Mutations in a nanobody modelled against Thermodesulfobium cytidine deaminase

The nanobody covered a patch of Thermodesulfobium cytidine deaminase formed by one face of a helix, a neighbouring strand and adjoining loops, where hydrophobic side chains lay among charged ones. All structures and binding effects described here were computed, not measured in a laboratory.

Target sequence: MNLLLNLDFKNKIDKDLIEVLINEAEEASTFSYSPYSKFSVGSSLLLENRNIVRGCNIENSSYGSTICAERVAIFKAISSGERNFLCLAIYNKDILPYPCGCCLQVMSEFVCKHFPIILISDKEKKVVCFSELLKQPFSLNK

Starting nanobody: DVQLVESGGGLVQPGGSLRLSCAASESLSKIQLMAWYRQGPGEQRELVAVILNSKYLKYADSVKGRFTISRDNAKNMVYLLMSNLRPEDTAVYYCNRNRADPWGQGTQVTVSS

Residues are numbered sequentially along each chain, not by an antibody scheme. Initially, binder CDR1 hydrogen-bonded to the target strand at N51 and I52, CDR2 rested on the helix around V20, and CDR3 reached D14, N49 and R50. Each candidate was built on and compared with the running best, beginning with this design.

Candidate 1 carried R97→A in CDR3, where the arginine had hydrogen-bonded to the backbone of target N49. The predicted outcome was a large destabilization of the complex. No reliable binding arrangement emerged. Alanine has no side-chain donor, so losing that bond plausibly contributed.

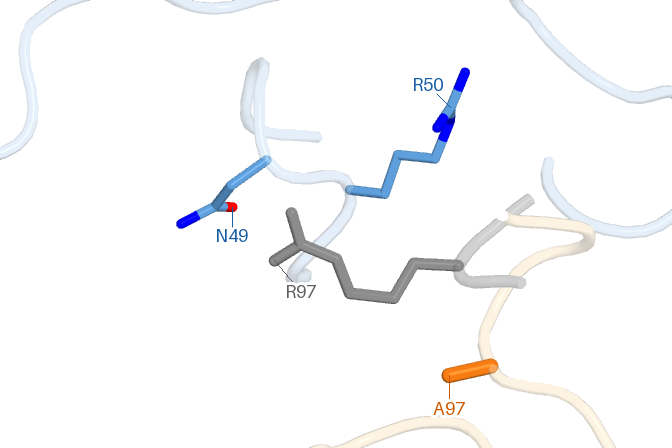
R97→A beside target N49 and R50, with the old side chain gray, the new one orange and target residues blue. The close-ups each come from a single predicted structure, whose polar contacts are dashed; the description keeps to bonds found in a majority of the models.

Candidate 2 combined L33→N in CDR1 with N98→G in CDR3. L33 had grazed target L17, V20 and R50, while N98 had hydrogen-bonded to D14, packed against L17 and bonded through its backbone to R50. With this pair, predicted binding weakened sharply, and the nanobody could not be placed with confidence. Added polarity near hydrophobic residues or a more flexible loop might have been responsible; the effects were not separated.

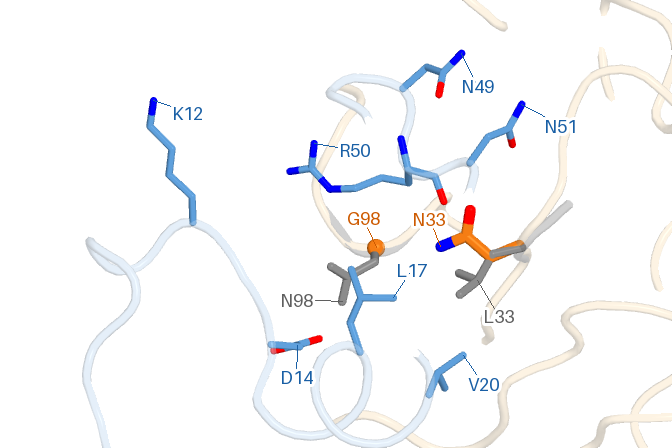
L33→N and N98→G, overlaid on the earlier pose, near target D14, L17, V20 and R50.

Candidate 3 carried N98→D alone, at the asparagine that contacted target D14, L17 and R50. The variant was predicted to bind far worse, and its position was uncertain. Aspartate preserves the size of asparagine but adds a negative charge, which D14 probably repelled.

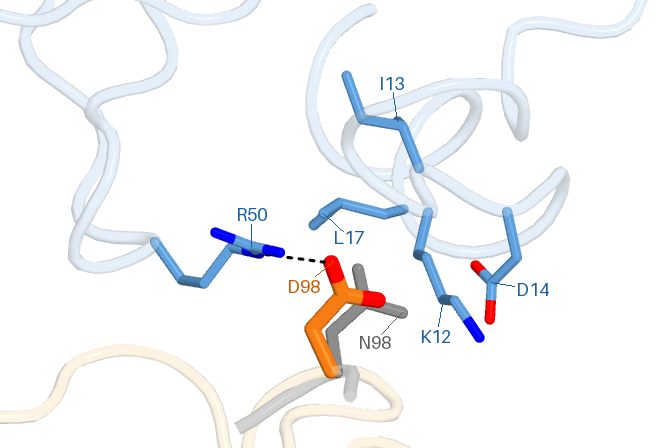
N98→D with target D14, L17 and R50.

Candidate 4 paired L52→P with N98→T. In CDR2, L52 had packed against target V20, E24 and I52, while N98 had met D14, L17 and R50. With the running best as the baseline, the pair greatly lowered predicted affinity and gave no dependable model of the complex. Proline restricts the backbone and threonine branches close to it, so either could have distorted its loop.

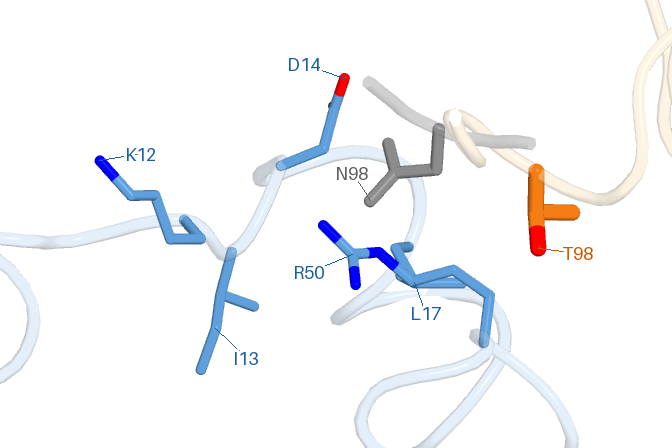
N98→T with target D14, L17 and R50.

Candidate 5 carried L33→F, enlarging a CDR1 residue that had only brushed target L17, V20 and R50. In this variant, the binder's modelled hold on the target was weaker. Its new contacts could not be assigned reliably, but the rigid ring may have fitted the space less well than leucine.

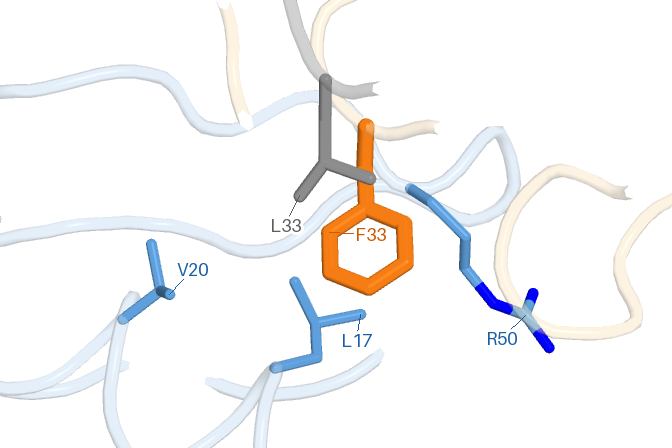
L33→F with target L17, V20 and R50.

Candidate 6 carried R99→G in CDR3, where the arginine had formed a salt bridge with target D14. The computed outcome was a much less stable complex, with no settled orientation. Glycine removes the charge and loosens the backbone, and both probably mattered beside this acidic residue.

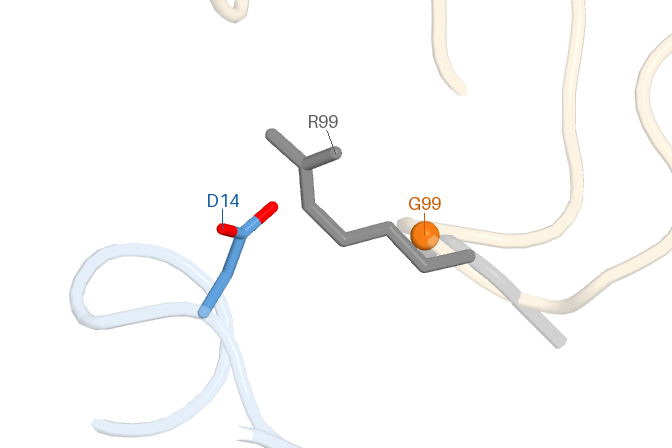
R99→G, overlaid on the earlier pose, near target D14.

Candidate 7 combined L52→W with N98→R, replacing the leucine against target V20, E24 and I52 and the asparagine against D14, L17 and R50. With these mutations, predicted binding weakened greatly, and no trustworthy arrangement was found. Both new side chains were larger, so crowding was plausible, though neither could be blamed individually.

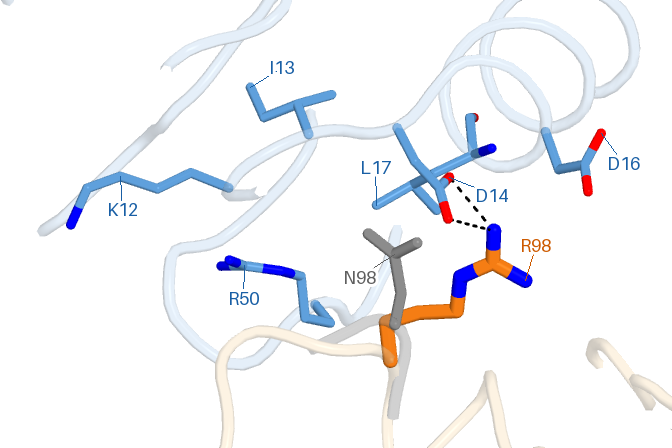
N98→R with target K12, D14, L17 and R50.

Candidate 8 carried I31→T in CDR1, at a residue with only marginal contact to target N51. The variant was expected to bind worse, and its placement was unresolved. So slight an original contact did not explain the loss.

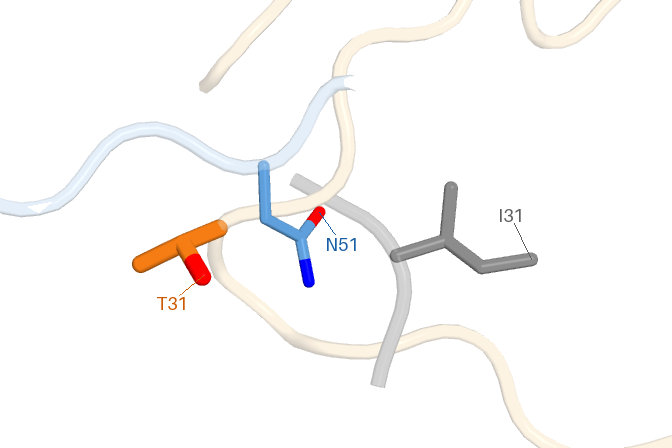
I31→T, overlaid on the earlier pose, near target N51.

Candidate 9 carried A100→E in CDR3, where the alanine had packed against target R50. Relative to the running best, the mutation lowered predicted affinity by a large margin and yielded no credible complex. Although glutamate can pair with arginine, this position may have suited only a compact residue.

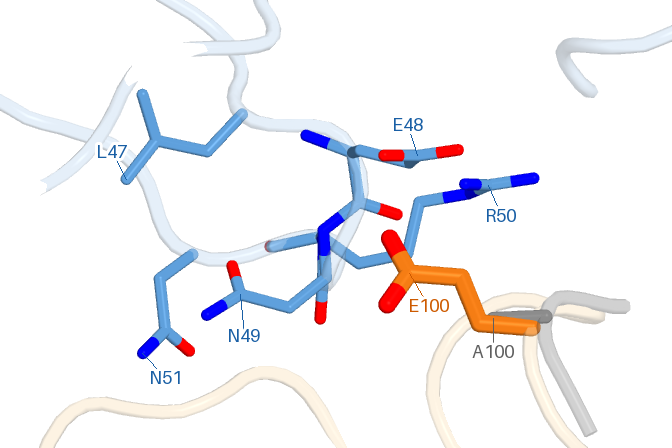
A100→E, overlaid on the earlier pose, near target E48, N49 and R50.

Candidate 10 combined V50→L and K58→R in CDR2. V50 had just reached target V20, and K58 had lightly touched D16 and E19. In this variant, the modelled hold on the target was stronger, and it became the running best. L50 packed against V20, while R58 packed against D16 and E19 and formed a salt bridge with D16. Leucine's greater reach and arginine's broad charged group probably suited the helix, although their contributions were not isolated.

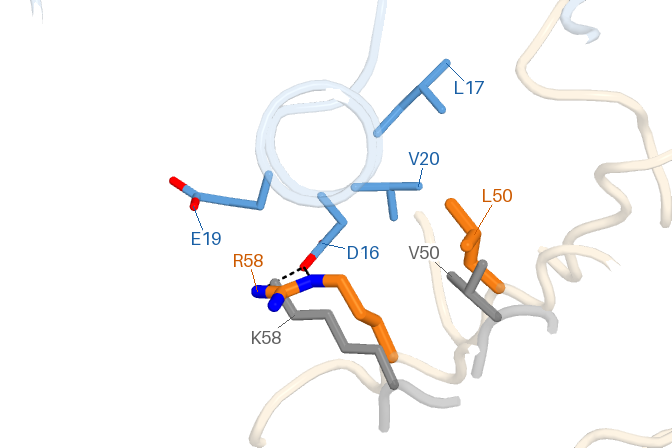
V50→L and K58→R with target D16, L17, E19 and V20.

Candidate 11 carried I31→M, at the CDR1 residue that skimmed target N51. The mutation was predicted to stabilize the complex and was carried forward. M31 itself still hardly met N51, but binder L33 gained packing on target R50, N98 a hydrogen bond to R50, and R99 one to the K12 backbone. Binder K55 lost both a salt bridge with target E27 and an unfavorable approach to R54. The benefit therefore appeared indirect, perhaps through a shift in how the loops sat.

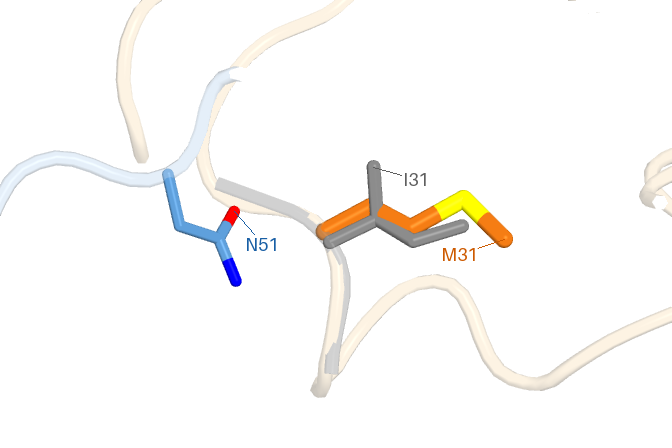
I31→M with target N51.

Candidate 12 carried Y56→Q in CDR2, where the tyrosine had lain against target V20 and N23. With glutamine, predicted binding fell steeply, and the nanobody's location became uncertain. A flexible polar side chain probably could not replace the broad ring on the helix.

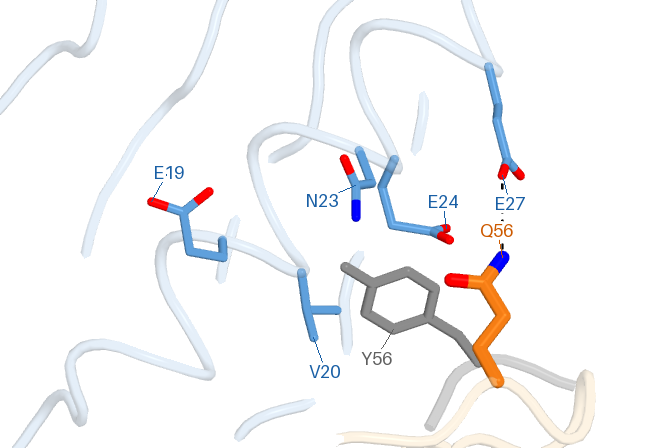
Y56→Q with target E19, V20, N23 and E24.

Candidate 13 carried L50→M, at the CDR2 leucine then packing against target D16 and V20. The variant was predicted to bind about equally well, and leucine was kept. M50 packed against D16 and L17 instead. Binder K55 gained salt bridges with target E24 and E27 but again approached the like-charged R54. Binder L52 lost contact with E24, and R58 lost its D16 salt bridge and E19 packing. These changes apparently offset one another.

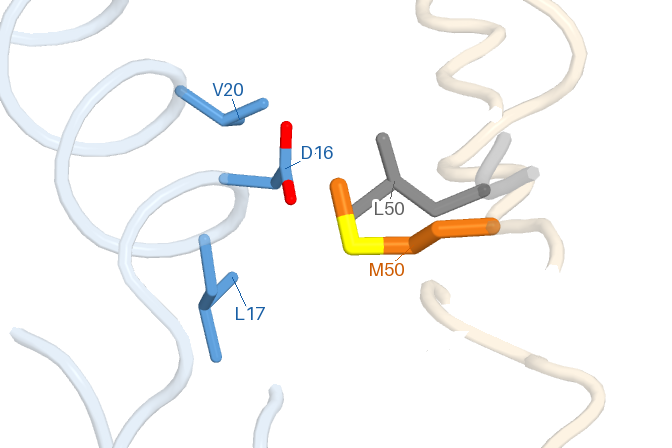
L50→M with target D16, L17 and V20.

Candidate 14 carried A100→P, at the CDR3 alanine that had originally rested on target R50. Against the running best, the mutation greatly reduced computed affinity, leaving no well-defined complex. Proline may have forced an unsuitable backbone shape; together with the glutamate result, this suggested little tolerance for departures from alanine.

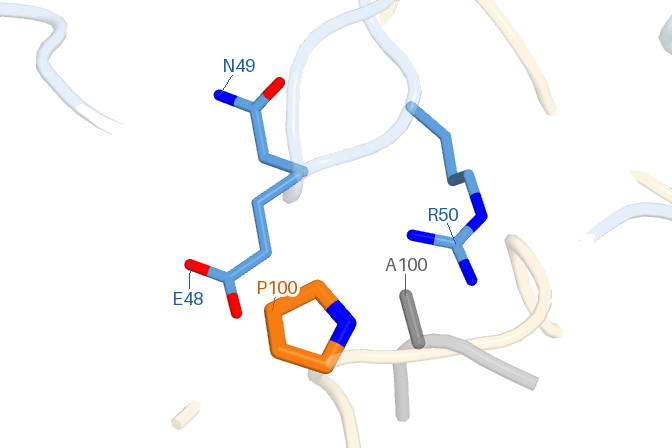
A100→P with target E48, N49 and R50.

Candidate 15 carried N98→A. By then the asparagine hydrogen-bonded to target D14, R50 and the K12 backbone, packed against L17 and R50, and bonded through its own backbone to R50. In this variant, the predicted hold was stronger, and it became the running best. A98 kept only the backbone bond. Binder R99 gained packing on D14 and a backbone bond to R50 but lost its K12 bond, and L50 lost contact with D16. A small neutral residue may have let CDR3 settle closer, making asparagine's side-chain bonds dispensable.

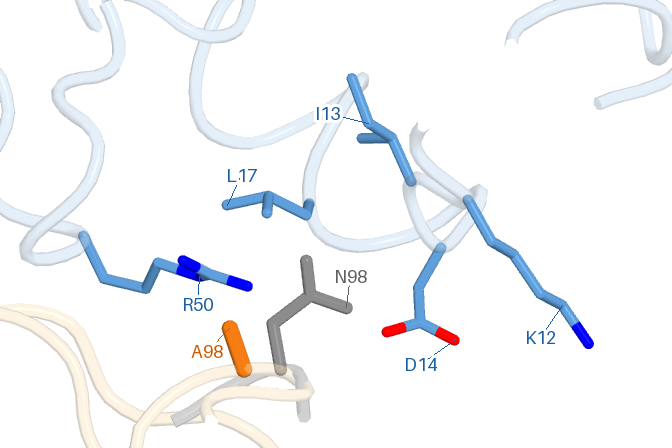
N98→A with target K12, D14, L17 and R50.

Candidate 16 combined L33→R with A98→V. L33 had packed against target L17, and the A98 backbone had bonded to R50. The predicted outcome was a strongly destabilized complex whose geometry remained unclear. Arginine placed a charge near hydrophobic L17 and positive R50, while valine added branching in CDR3; either or both could have been costly.

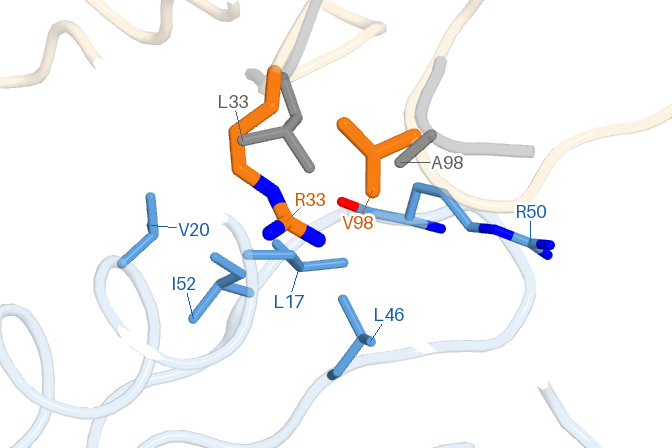
L33→R and A98→V, overlaid on the earlier pose, near target L17, V20 and R50.

The best design overall was candidate 15, carrying I31→M, V50→L, K58→R and N98→A. It was predicted to bind far better than the start, with a confidently modelled interface.

Final nanobody: DVQLVESGGGLVQPGGSLRLSCAASESLSKMQLMAWYRQGPGEQRELVALILNSKYLRYADSVKGRFTISRDNAKNMVYLLMSNLRPEDTAVYYCNRARADPWGQGTQVTVSS

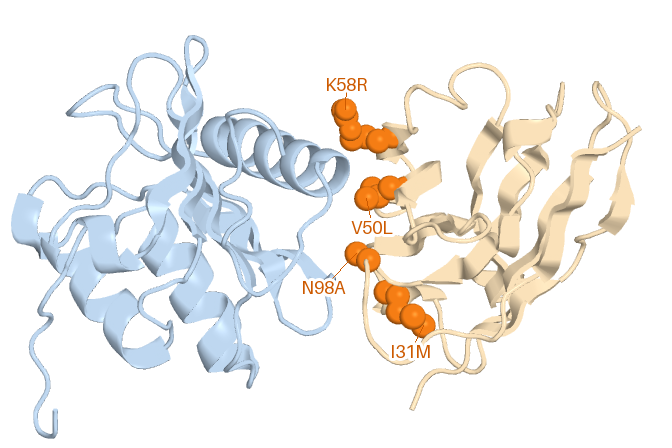
The whole final complex, with the target pale blue, the binder pale orange and the side chains that differ from the start as orange spheres.

The predictions favored hydrophobic cover for target L17 and V20, supplied by binder L33, L50, L52 and the Y56 ring, with methionine tolerated at 50. They also favored arginines facing the target's acids: R99 at D14, and R58 at D16, although R58 was introduced only together with L50. Binder framework residues Y37 and L47 supported this acidic end. Along target N49 to I52, the favored design made hydrogen bonds involving backbone atoms, through binder K30, Q32, R97, A98 and R99. Alanine was preferred at binder 98 and 100, and methionine, apparently indirectly, at 31.

The predictions disfavored removing R97, R99 or the Y56 ring, and placing acid at 98, acid or proline at 100, threonine at 31 or phenylalanine at 33. The other replacements at 33, 52 and 98 fared badly only as members of pairs, so their individual costs remained unknown.